The starting design is an 85-residue minibinder that lays two strands and three helices against a DUF3616 domain-containing protein from Micrococcales. Every structure and outcome here is computed, and no affinity has been measured.

Target: MLGDRVFIGLRGPVLRGWAMIVELKVGDGSNIEPQPIGPGNRRYRKHFLDLRGLGVRDLCRHGDDLLVLAGPAMELDGRTAVFRWRGALTSQEEAVLHTGELRCEFDVAFGKGQDRAEGITVLEDGRKALVVFDTPADERKRGHHGVRADVFDLRK

Starting binder: FETIEVDDDETFKRLERKMAELSSGNPKDRERFKALRTVAKKIMRIIMKDFPEEFNEFMKEYEEQGKAGEPAKKALYFTVLIVHS

The binder's first strand pairs with target A149 and V151, and its second with target R5, F7 and G9. Between them, helix 1 touches target V132 and V147, helix 2 covers a hydrophobic surface around target I8, M20 and I32, and helix 3 rests on target M74. Mutated positions always belong to the binder, and the residues they contact belong to the target.

Round 1 makes two mutations, L to M at position 15 and T to D at 79. L15, in helix 1, rests on V147. T79, in the second strand, pairs with G9, touches R57 and L59, and hydrogen-bonds to D58. The resulting binder is predicted to fall far short of the start. M15 shifts to V132, while D79 keeps only R57. A carboxylate beside target D58 plausibly disrupts the pairing, though the methionine may contribute.

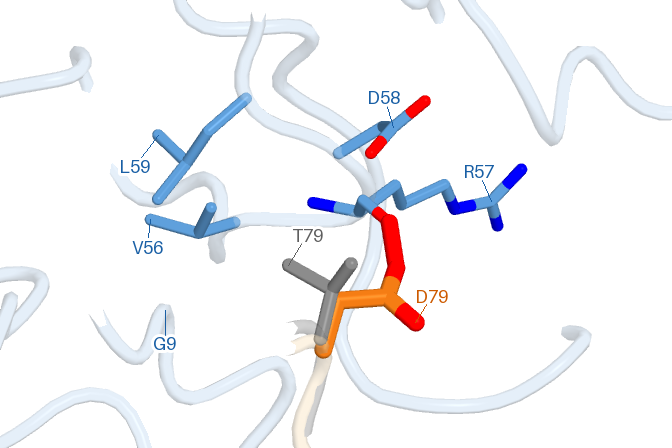
T to D at position 79 near target G9, R57, D58 and L59, with the old side chain gray, the new one orange and the target blue. Throughout, dashed lines are the polar contacts of just the one model drawn; the text follows the consensus of the predictions, so the two can differ.

Round 2 tries T to A at position 3 and L to V at 76. T3 hydrogen-bonds to D150, and loop residue L76 grazes L10, G12 and P13. The predicted effect on affinity is neutral, so the start is kept. A3 loses the hydrogen bond and V76 has no steady partner, suggesting that neither original side chain contributes much.

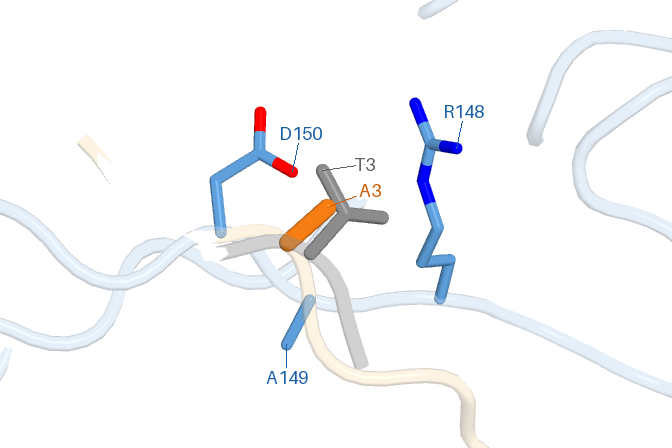
T to A at position 3 near target R148, A149 and D150.

Round 3 brings I to F at position 4 and V to E at 83. I4 sits against A149 and V151, and V83 against F7, R61 and L89. This binder is expected to bind more weakly than the start. F4 adds L130, while E83 forms a salt bridge with R61 but leaves F7. The ion pair may not repay putting a charge in a partly hydrophobic site, or the ring may fit poorly.

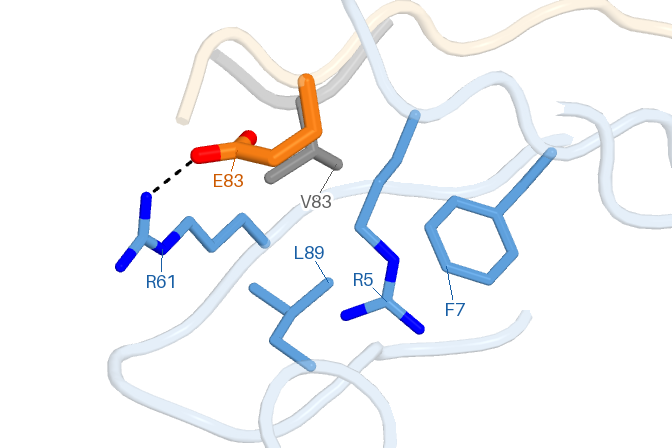
V to E at position 83 near target R5, F7, R61 and L89.

Round 4 combines V to P at position 6 with L to V at 15. Loop residue V6 brushes G146 and V147, and L15 leans on V147. Modelled binding goes up, and both mutations are carried forward. P6 meets G146 and V15 meets L130. Binder E5 gains a salt bridge with target R148, and binder K18 reaches target G119 and T121. A stiffer loop and a smaller side chain may together let helix 1 settle differently.

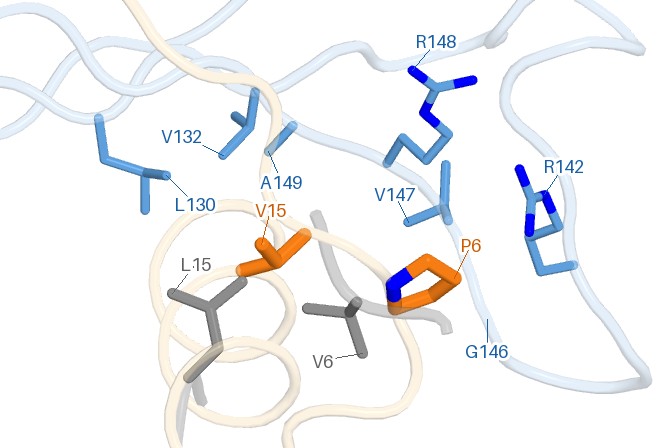
L to V at position 15 and V to P at 6 near target L130, V132, G146 and V147, with the old binder laid onto the new pose.

Round 5 changes F to N at position 51 and H to F at 84. F51, in the loop after helix 2, covers L15 and M20, and H84 hydrogen-bonds to D4. The variant is predicted to bind far worse than the best design so far. N51 hydrogen-bonds to K46 instead, and F84 touches D4 without bonding to it. Both swaps look mismatched, since one uncovers a greasy patch and the other offers an acid a nonpolar ring.

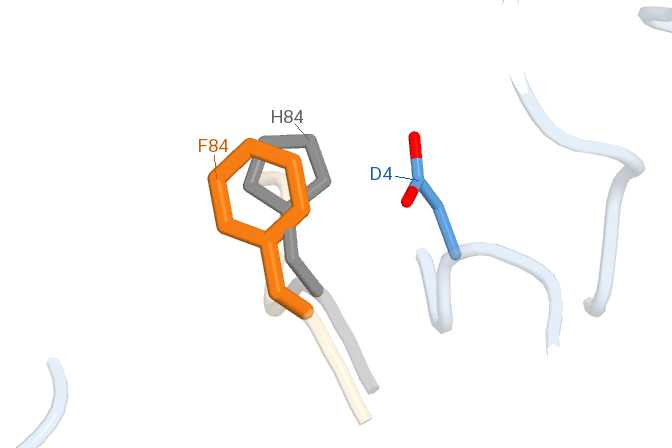
H to F at position 84 beside target D4.

Round 6 tests E to Y at position 54 and L to I at 81. E54, in helix 3, touches P13 and L15. L81 pairs with F7 and lies against L59 and C60. The computed outcome is strongly negative. Y54 retains only L15, and I81 keeps the pairing but trades C60 for contact with F7. Binder K18 also loses a salt bridge with target D58. Isoleucine branches nearer the backbone, which may spoil the fit, though the tyrosine could be responsible.

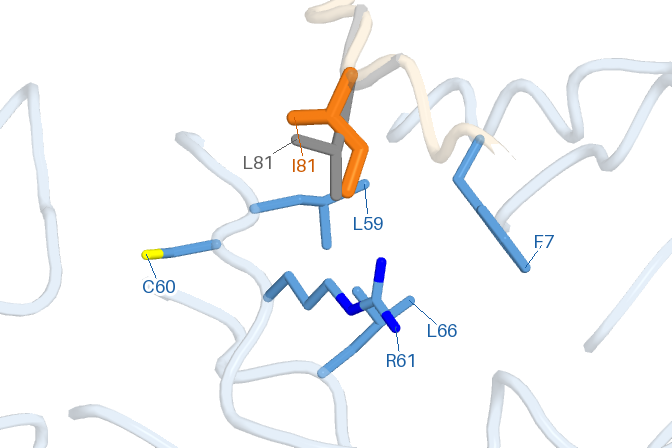
L to I at position 81 near target F7, L59 and C60.

Round 7 introduces Y to Q at position 62 and T to S at 79. Y62, in helix 3, touches R11 and M74, while T79 pairs with G9 and hydrogen-bonds to D58. The new binder is predicted to outperform the best design so far, and both mutations stay. Q62 keeps M74, and S79 keeps only its backbone bond. Binder Y77 now rests on target R11, and binder E54 forms a salt bridge with target R16. The smaller residues may let their neighbours seat better, but neither can be credited alone.

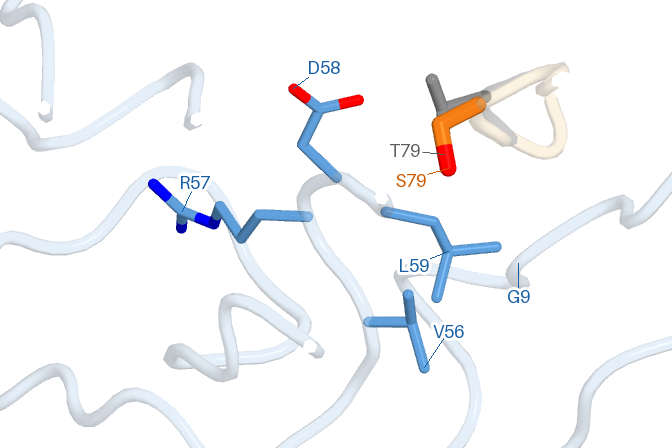
T to S at position 79 near target G9, R57, D58 and L59.

Round 8 takes F to K at position 1 and E to W at 61. F1 lies on D150 and F152, and E61 on M74. The pair is predicted to reduce affinity. Yet K1 adds a salt bridge with D150, and W61 hydrogen-bonds to the M74 backbone and reaches E75 and L76. These contacts do not explain the decline, although binder Q62 does lose target M74.

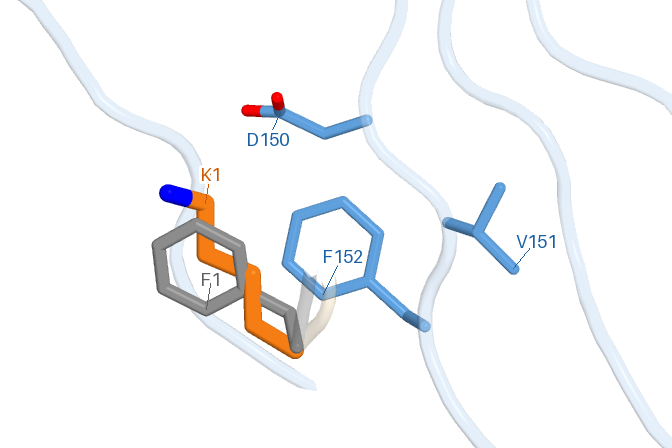
F to K at position 1 near target D150, V151 and F152.

Round 9 has K to Q at position 18 and H to N at 84. K18 forms a salt bridge with D58, hydrogen-bonds to the I120 backbone and touches G119, T121 and V132. H84 bonds to D4. This design is expected to bind more weakly than the best design so far. N84 preserves its bond, whereas Q18 turns to the backbone of V122 and E124, and binder V15 and M19 leave target V132. The lysine's charge and reach probably help anchor helix 1.

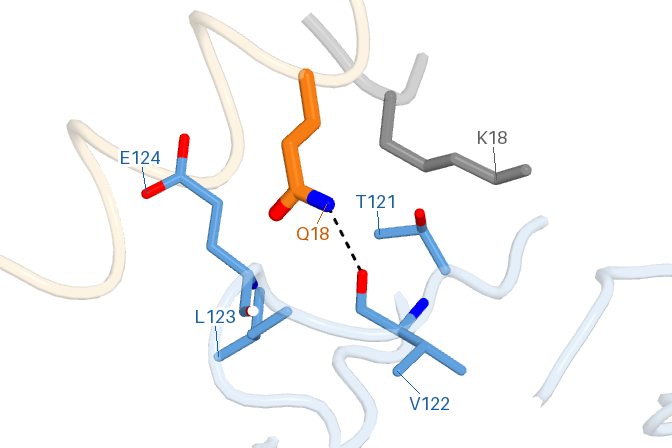
K to Q at position 18 near target T121, V122, L123 and E124, with the old binder laid onto the new pose.

Round 10 makes Q to Y at position 62 and L to W at 81. Q62 touches M74, and L81 sits against L59 and C60. Modelled binding drops sharply. Y62 only skims M74, and W81 keeps its pairing but loses C60, as isoleucine did. Since earlier designs accommodated Y62, the bulky tryptophan is the likelier main cause.

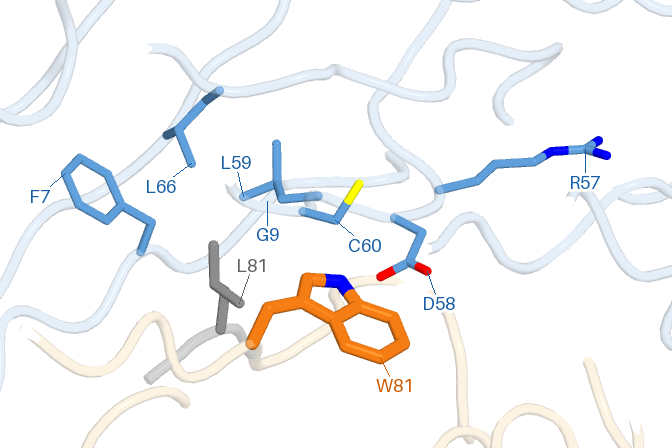
L to W at position 81 near target F7, L59, C60 and L66.

Round 11 tries E to L at position 2 and Q to K at 62. E2 makes a backbone hydrogen bond with V151, and Q62 rests on M74. The variant is predicted to bind the target worse. K62 keeps M74, but L2 has no lasting contact, and binder I4 also leaves target V151. The first strand seems to loosen, though a lost backbone bond does not tell us which side chain is responsible.

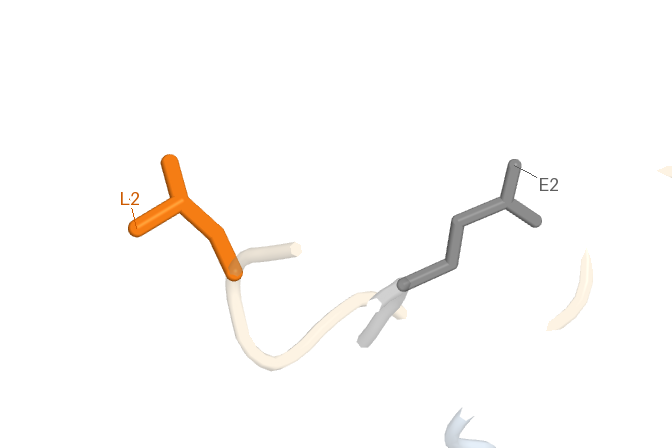
E to L at position 2, with the old binder laid onto the new pose and no target residue close enough to draw.

Round 12 brings A to V at position 40 and Y to R at 77. A40, in helix 2, faces I8. Y77 lies along R11 and bonds to its backbone. The computed outcome is negative. R77 gains a salt bridge with E75 but puts its positive charge near R11. V40 still meets I8, while binder M44 loses target M20 and V22. Repulsion, crowding or both could be at work.

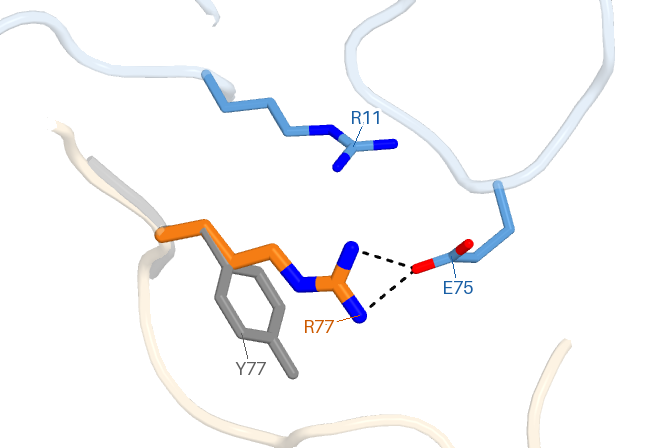
Y to R at position 77 near target R11 and E75.

Round 13 changes R to S at position 32 and E to M at 54. R32, in helix 2, forms a salt bridge with D4, hydrogen-bonds to the G27 backbone and touches I32. E54 touches L15 and forms a salt bridge with R16. This binder is predicted to do far worse than the best design so far. S32 merely grazes M1, and M54 lies on P13, L15 and M20. The added hydrophobic contact apparently cannot replace two ion pairs.

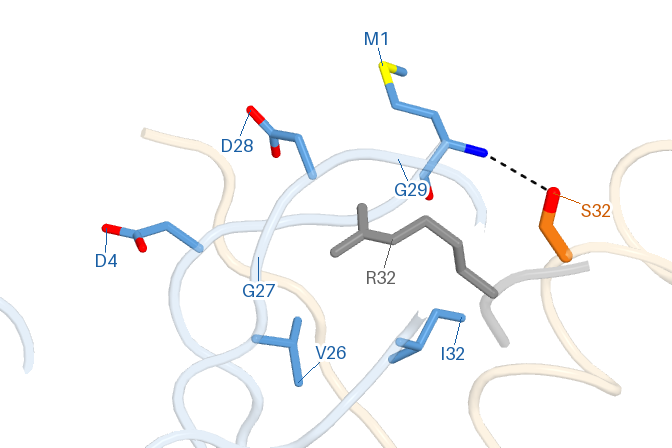
R to S at position 32 near target M1, D4, G27 and I32.

Round 14 tests I to Y at position 4 and F to V at 51. I4 sits against A149 and V151, and F51 against L15 and F48. The prediction is a large loss of affinity. Y4 keeps its backbone bond but no longer packs against A149, and V51 loses F48. Valine may be too short, and tyrosine too bulky. Both positions have now changed in two weaker designs, though never alone.

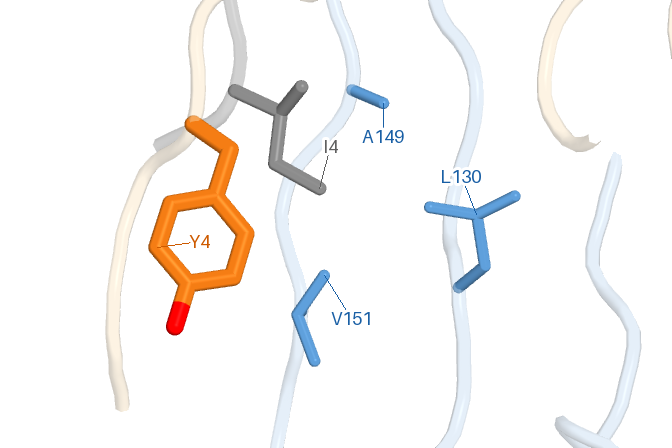
I to Y at position 4 near target L130, A149 and V151.

Round 15 combines R to V at position 32 with V to F at 39. R32 bonds to D4 and G27, while V39, further along helix 2, only brushes L24, I32 and P34. This binder is expected to bind far more weakly than the best design so far. F39 reaches L24 and Y44, but V32 makes only glancing contact with V6 and I32. As with serine, losing the arginine's polar bonds is a likely cause, though the new ring may also crowd the helix.

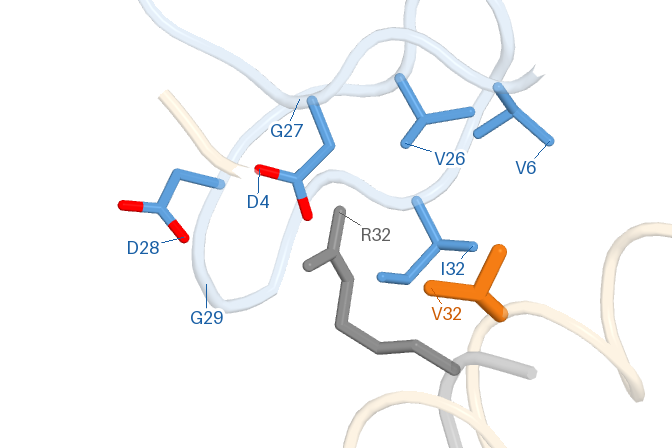
R to V at position 32 near target D4, V6, G27 and I32.

The best design overall comes from round 7 and carries P6, V15, Q62 and S79. It has a confidently modelled interface and is predicted to bind better than the start.

Final binder: FETIEPDDDETFKRVERKMAELSSGNPKDRERFKALRTVAKKIMRIIMKDFPEEFNEFMKEQEEQGKAGEPAKKALYFSVLIVHS

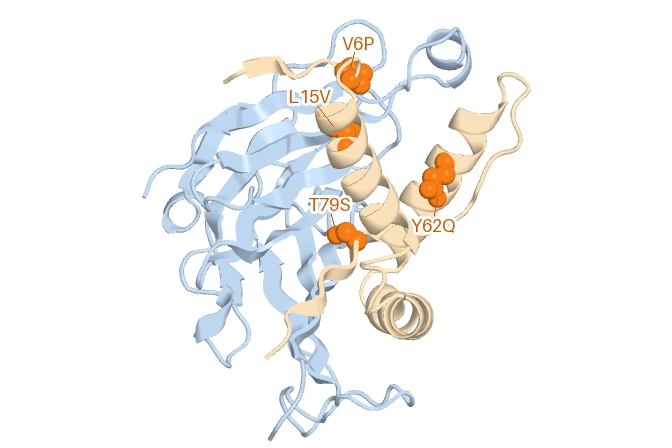
The final complex, with the target pale blue, the binder pale orange and the side chains that differ from the start as orange spheres.

Because mutations came in pairs, the preferences at single positions remain inferences. The predictions favor keeping both strand pairings, with compact hydrophobic residues at binder I4, L81 and V83 and a small, neutral serine at 79. They favor a nonpolar face on helix 2, including binder M44 and I47, and the ring of binder F51 over target L15 and F48. Charges appear most useful where binder K18 meets target D58, binder R32 meets target D4, and binder E54 meets target R16. Proline at 6 with valine at 15 is favored, as is glutamine at 62 alongside the serine, while positions 3 and 76 look tolerant.

The predictions discourage aromatic rings at position 4, reshaping the leucine at 81, an acid at 79 beside target D58, and an arginine at 77 beside target R11. Several designs gained a salt bridge and still had weaker predicted binding, so a new contact has to be weighed against what it displaces.